This site posed the problem of covering a greasy patch ringed by charged and polar groups. A binder had to shield the hydrocarbon from water without stranding a charge or an unpaired hydrogen-bonding group. The target was a putative pterin-4-alpha-carbinolamine dehydratase, and the binder an 85-residue minibinder.

Target sequence: MTALSQMKCTACLGGEPVLTDGEIADLSKQVQSWSVVEKEKGIKAIQRTFRFKDFVGALAFTNMLGELAESEGHHPAILTEWGKVTVTWWTHKIKGLHKNDFIMAAKTDRLYVQ

Starting binder: NNEDYDKKLIKLNERAMKLQVKAYAKAKSGGFKDKKILKKFRKELKDLKKLFKKMRKAPGISKEMKIILKLIEKALKEIEKILPP

In silico complex, binder last:
Amino acid sequence: MTALSQMKCTACLGGEPVLTDGEIADLSKQVQSWSVVEKEKGIKAIQRTFRFKDFVGALAFTNMLGELAESEGHHPAILTEWGKVTVTWWTHKIKGLHKNDFIMAAKTDRLYVQ
Amino acid sequence: NNEDYDKKLIKLNERAMKLQVKAYAKAKSGGFKDKKILKKFRKELKDLKKLFKKMRKAPGISKEMKIILKLIEKALKEIEKILPP
């Protein structure tokens, strides 16, 4: 099984289907701290909340994630608060989950030091 | 190993950002007129720069973590601009 964190995001074609529930379950095995949520009606995403001791730690994580997202050309929603950052991955072009979202979730996990 | 070096690099970035935020706040308040305060900030900056140079040369840093090296370098340069000579 190839580690998601070692993979590169690919261009998402507009006609690609969203992942099936079975595909989501399989990919989720490598990102077990992430939950499937409904970002908007009918739009699935994956989400994790990361905890920090203060706001500056949360902000440092946010900036590292921003640079990662730019480097891969795929971008999340990031909500930065005092002591926590909530990260949500989904693919706008298909209005749902793509393998890229799981790749990015795995890479996001690597930025977190407890 | 790569994971150990990645964690150290992530922590170094957090330290650099914290110092940058503190330096900005202290400069804005006129606090660097106090030489004891300025000396403390200069020491921490020196320590961070030493660690950065060591981490930059380390053989265990993953290619993805080199993005974090860029962030650290930027933060250290900004702190240098904030601190009086």
């Amino acid at each position: 099984m190839t580690a998601l964190s070692q993979m590169k995001c690919t261009a998402c074609l507009g006609g690609e289907p969203v992942l099936t529930d079975g595909e989501i379950a399989d990919l989720s095995k490598q990102v077990q701290s992430w939950s499937v949520v409904e970002k908007e009606k009918g739009i699935k995403a994956i989400q994790r909340t990361f905890r920090f001791k203060d706001f500056v730690g949360a902000l440092a994580f946010t900036n590292m994630l921003g640079e990662l997202a730019e480097s891969e050309g795929h971008h999340p929603a990031i909500l930065t608060e005092w002591g926590k950052v909530t990260v949500t991955w989904w693919t706008h072009k298909i209005k749902g989950l793509h393998k890229n979202d799981f790749i990015m979730a795995a890479k996001t996990d690597r930025l977190y030091v407890q | 190993n790569n994971e150990d070096y990645d964690k150290k690099l992530i922590k170094l970035n957090e330290r650099a950002m914290k110092l940058q935020v503190k330096a900005y706040a202290k400069a804005k308040s006129g606090g660097f007129k106090d030489k004891k305060i300025l000396k403390k900030f200069r020491k921490e900056l020196k320590d961070l720069k030493k660690l950065f140079k060591k981490m930059r040369k380390a053989p265990g840093i993953s290619k993805e973590m080199k993005i974090i090296l860029k962030l650290i370098e930027k933060a250290l340069k900004e702190i240098e601009k904030i601190l009086p000579p």

On the target, Val56, Leu59, Ala60, Met64, Leu111 and Val113 supplied the nonpolar surface, with Asn63, Asp54, Glu67, Lys107 and Arg110 around it. The binder met them with its first and third helices. All structures and binding effects here were computational predictions, plausible but never measured. Each trial edited the best design so far, called the parent sequence.

## Trial 1: Asn13Tyr

The Asn13Tyr variant showed improved predicted binding. In the binder's first helix, Asn13 had only grazed the target's Ala60 and Met64. Tyrosine lay against both and against Asn63, with which it also formed a hydrogen bond, while the binder's Met17 lost its contact with Asn63. A broad ring with a polar tip probably suited this mixed surface. The edit was carried forward.

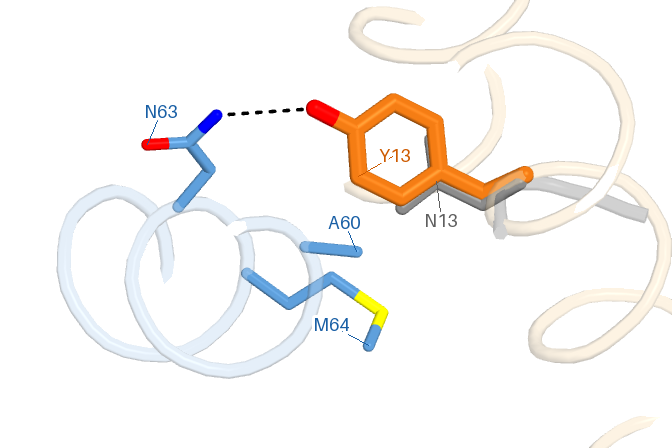
Asn13Tyr beside the target's Ala60, Asn63 and Met64, with the old side chain gray, the new one orange and target residues blue. Throughout, dashed lines are the polar contacts of just the one model drawn; a bond that most other predictions lack is treated as absent in the text.

## Trial 2: Leu71Gln

Leu71Gln came next, and predicted affinity worsened. In the binder's third helix, Leu71 had rested against the target's Met64 and Glu67. The variant could not be placed reliably, so its contacts were unknown, but an amide was plausibly a poor cover for methionine. Leucine stayed.

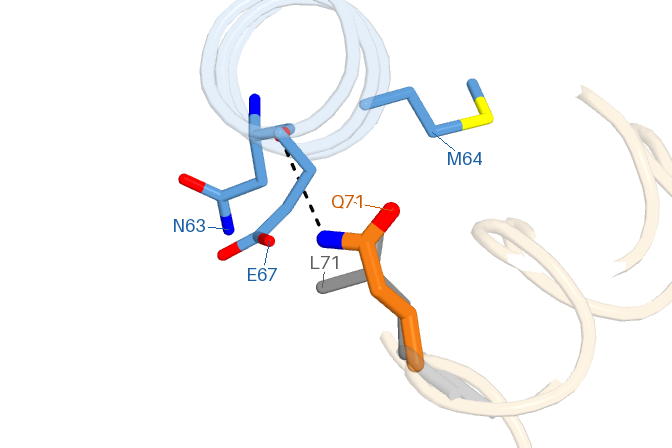
Leu71Gln with the target's Asn63, Met64 and Glu67.

## Trial 3: Met17Ala

Met17Ala seemed not to matter for predicted binding. The binder's Met17 had reached the target's Val56, Leu59 and Ala60, whereas alanine only brushed Val56 and Ala60. Those extra contacts apparently contributed little. The parent sequence was unchanged.

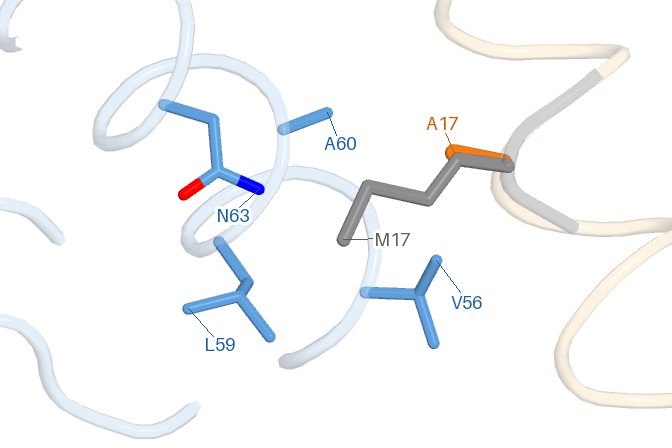
Met17Ala with the target's Val56, Leu59, Ala60 and Asn63.

## Trial 4: Met17Leu and Glu64Lys

Judged against the parent sequence, Met17Leu with Glu64Lys greatly diminished predicted binding. No dependable arrangement emerged to replace Met17's nonpolar contacts or the salt bridge from the binder's Glu64, in helix three, to the target's Lys107. Lysine may have repelled Lys107, or branched leucine may have fitted badly, but the effects could not be separated. Both edits were dropped.

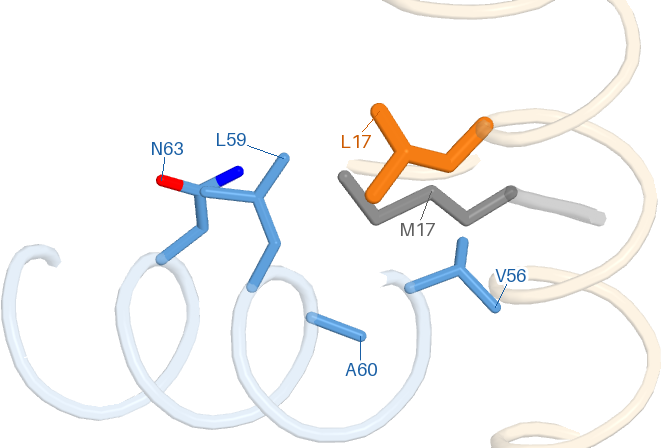
Met17Leu with the target's Val56, Leu59, Ala60 and Asn63.

## Trial 5: Lys11His and Glu64Asp

With Lys11His and Glu64Asp in place, the target was predicted to be engaged about as well as before. In helix one, histidine lost lysine's contact with the target's Val113. Aspartate kept the bridge to the target's Lys107, remained near its like-charged Glu72 and added contact with its Leu68. A shorter acid seemed serviceable, although opposing effects could have cancelled. Neither edit was kept.

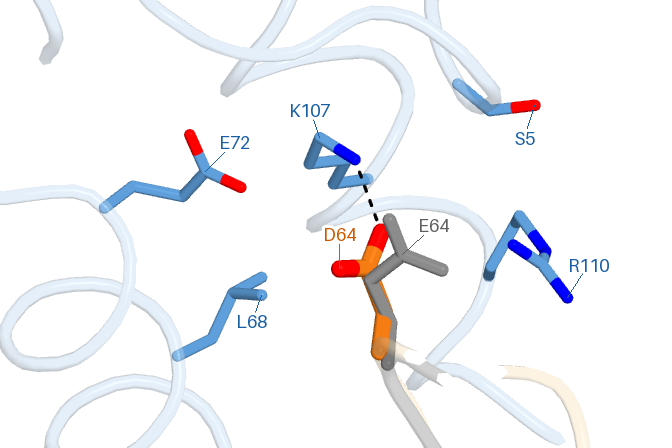
Glu64Asp with the target's Leu68, Glu72, Lys107 and Arg110.

## Trial 6: Leu71Val

The Leu71Val variant showed reduced predicted binding, and its position on the target was uncertain. Valine was nonpolar but shorter, and perhaps could not reach the target's Met64 and Glu67 as leucine had. Since it also lost ground, polarity alone could not explain this position's sensitivity. The edit was discarded.

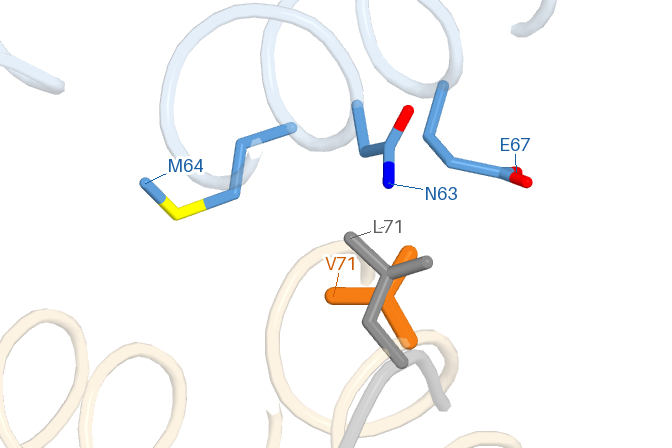
Leu71Val with the target's Asn63, Met64 and Glu67.

## Trial 7: Leu71Phe

After Leu71Phe, predicted affinity fell sharply, and no trustworthy complex was obtained. Phenylalanine offered ample nonpolar surface, but its rigid ring may not have fitted where leucine met the target's Met64 and Glu67. Shape appeared to matter, and leucine remained.

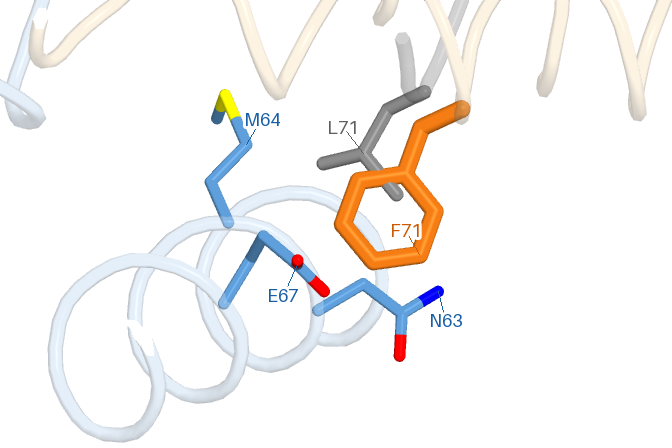
Leu71Phe with the target's Asn63, Met64 and Glu67.

## Trial 8: Glu14Gln

Glu14Gln seemed to help predicted binding. In helix one, the binder's Glu14 had sat near the target's Asp54, placing two negative charges together. Glutamine, similar in size but neutral, removed that pairing and formed a hydrogen bond to the backbone of the target's Val113. Either change could have contributed. The edit joined the parent sequence.

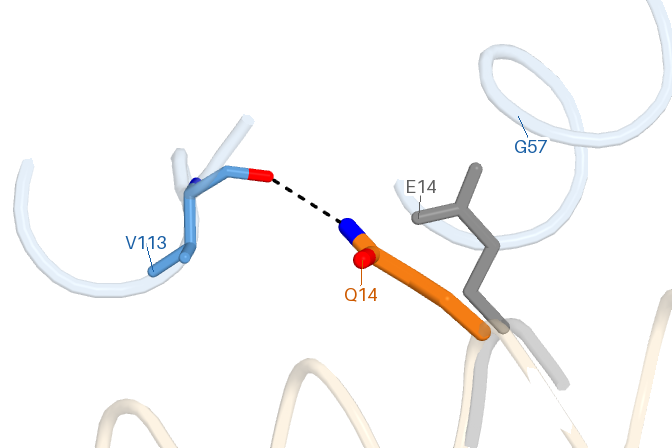
Glu14Gln with the target's Gly57 and Val113.

## Trial 9: Ile68Asp

Compared with the parent sequence, Ile68Asp greatly weakened predicted binding. The binder's Ile68, in helix three, had lain against the target's Met64, and the variant had no credible placement. Burying a carboxylate against methionine would mean stripping away its water with no countercharge in return, a likely cause. Isoleucine stayed.

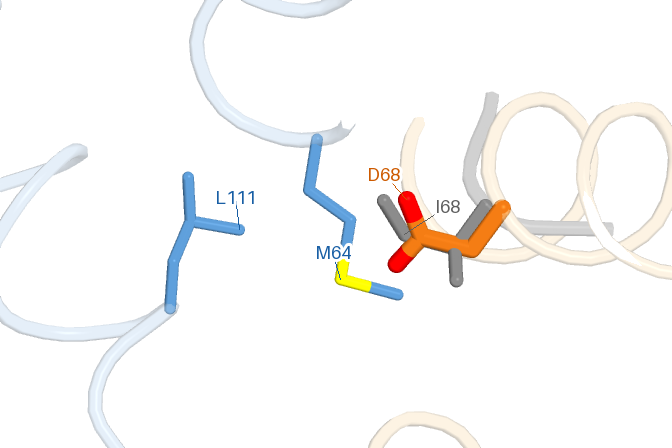
Ile68Asp with the target's Met64 and Leu111.

## Trial 10: Lys7Pro and Lys11Tyr

With Lys7Pro and Lys11Tyr, modelled engagement of the target was far poorer. Both binder lysines had touched the target's Val113; proline still did, but tyrosine made no lasting contact. The binder also lost Gln14's hydrogen bond and Val21's contact with the target's Val56. Proline, lacking a backbone NH, may have distorted helix one, though neither edit was tested alone. Both were dropped.

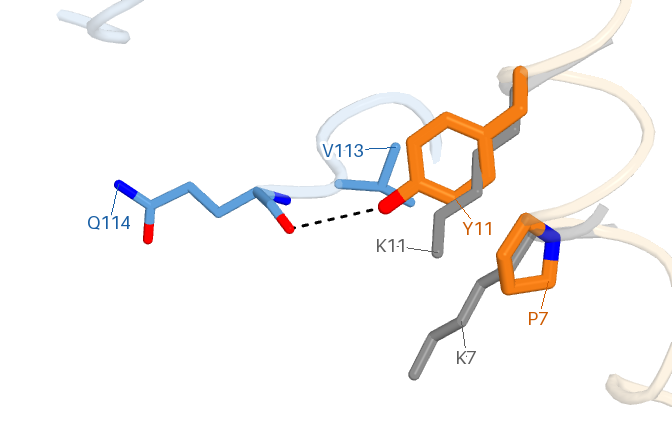
Lys7Pro and Lys11Tyr with the target's Val113 and Gln114.

## Trial 11: Asp6Thr

The Asp6Thr variant showed essentially unchanged predicted binding. Early in helix one, threonine gave up aspartate's salt bridge and hardly reached the target's Arg110. Elsewhere, the binder's Lys63 gained a hydrogen bond to the target's Ser71 backbone and a bridge to its Glu72, whose repulsive pairing with the binder's Glu64 disappeared. The binder's Gln14 lost its hydrogen bond, and Met17 left the target's Val56. These shifts may have balanced out. The edit was not kept.

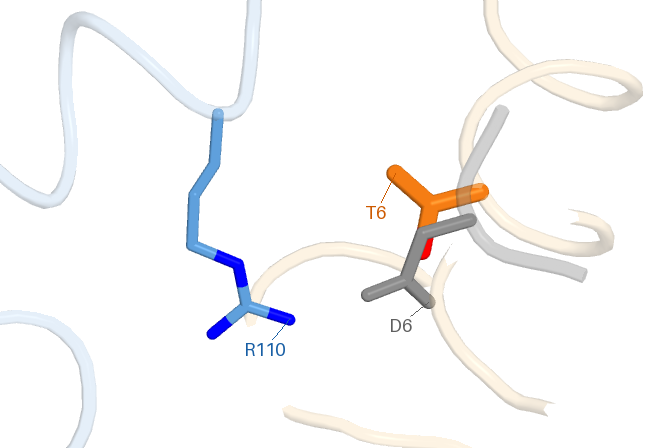
Asp6Thr with the target's Arg110.

## Trial 12: Leu71Tyr

Leu71Tyr followed, and predicted affinity dropped steeply. Leucine had by then nestled against the target's Asn63, Met64 and Glu67, while the variant could not be positioned with confidence. As with phenylalanine, the ring was probably too bulky, and a hydroxyl offered no rescue. Leucine was retained.

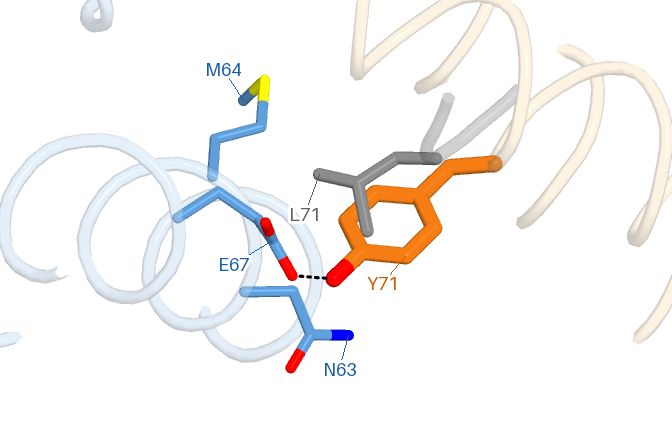
Leu71Tyr with the target's Asn63, Met64 and Glu67.

## Trial 13: Lys11Arg and Val21Ser

Lys11Arg with Val21Ser appeared to help predicted binding greatly. In helix one, arginine touched the target's Val113 as lysine had, and serine touched its Val56 as valine had. Arginine offered a broader charged tip and serine a smaller, polar side chain, but the unchanged contacts did not explain the gain. Neither edit could be credited alone, and both were carried forward.

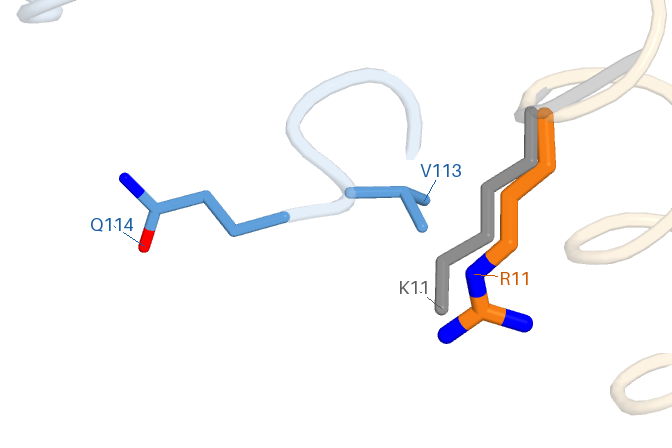
Lys11Arg with the target's Val113 and Gln114.

## Trial 14: Pro85Val

Relative to the parent sequence, Pro85Val made no real difference to predicted binding. Neither residue, in the loop ending the binder, held any contact with the target. A salt bridge appeared between the binder's Glu64 and the target's Arg110, without evident benefit. Proline stayed.

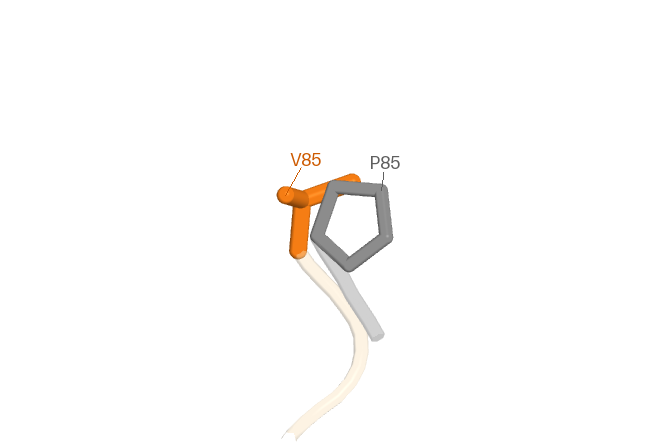
Pro85Val, with no target residue near enough to be drawn.

## Trial 15: Ile67Lys

With Ile67Lys, the target was predicted to be engaged less well. The binder's Ile67, in helix three, had leaned on the target's Glu67. Lysine touched that residue and the target's Ser71 but formed no salt bridge. It may have traded a compact nonpolar fit for an unpaired charge, so a nearby acid had not guaranteed a partner. The edit was discarded.

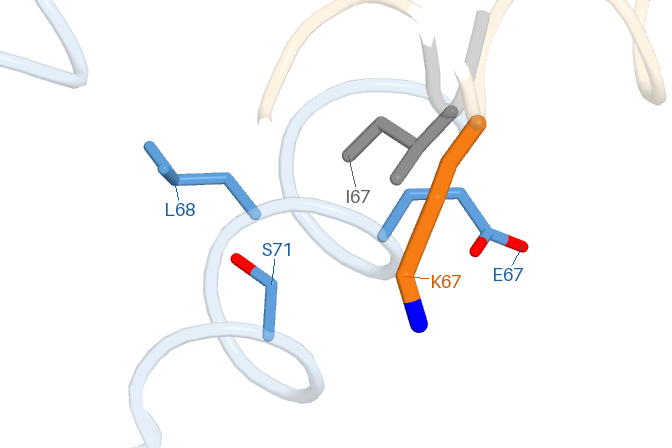
Ile67Lys with the target's Glu67, Leu68 and Ser71.

## Trial 16: Met17Ala

The Met17Ala variant, made on the updated parent sequence, again showed little change in predicted binding. Methionine's contacts with the target's Val56 and Ala60 dwindled to light touches, and the binder's Glu64 gained a bridge to the target's Arg110. A long side chain again seemed dispensable here. The edit was not adopted.

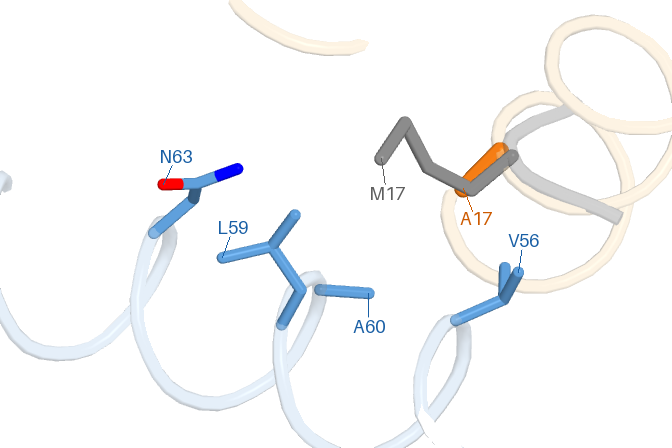
Met17Ala with the target's Val56, Leu59, Ala60 and Asn63.

## What the predictions favored

The best design came from trial 13 and carried Lys11Arg, Asn13Tyr, Glu14Gln and Val21Ser. Its interface was modelled confidently, and its predicted binding was far better than the starting binder's.

Final binder: NNEDYDKKLIRLYQRAMKLQSKAYAKAKSGGFKDKKILKKFRKELKDLKKLFKKMRKAPGISKEMKIILKLIEKALKEIEKILPP

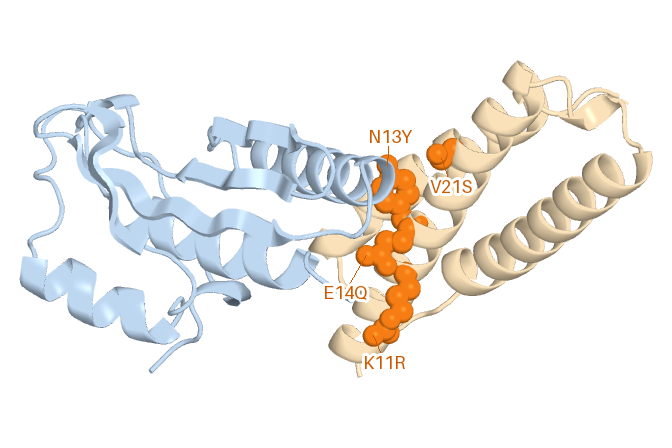
The final complex, with the target pale blue, the binder pale orange and side chains that differ from the start as orange spheres.

The predictions favored a close nonpolar fit around the target's Met64. The binder's Leu71 outperformed polar, shorter and aromatic replacements, and its Ile68 and Ile67 each outperformed a charged one. Its Ile10 also covered the target's Met64, Leu111 and Val113, but was never edited.

Along helix one, the predictions favored a hydrogen-bonding ring at binder position 13, facing the target's Ala60, Asn63 and Met64, and a neutral amide at 14. Arg11 and Ser21 were supported only as a pair. Binder positions 6, 17 and 85 each tolerated the one replacement tested alone, and either acid at binder position 64 bridged to the target's Lys107.

The predictions argued for avoiding an acid near the target's Asp54, an acid at binder position 68, lysine at 67 and rings at 71. Proline within helix one and a positive charge at binder position 64 also looked risky, although each was tried only alongside another edit.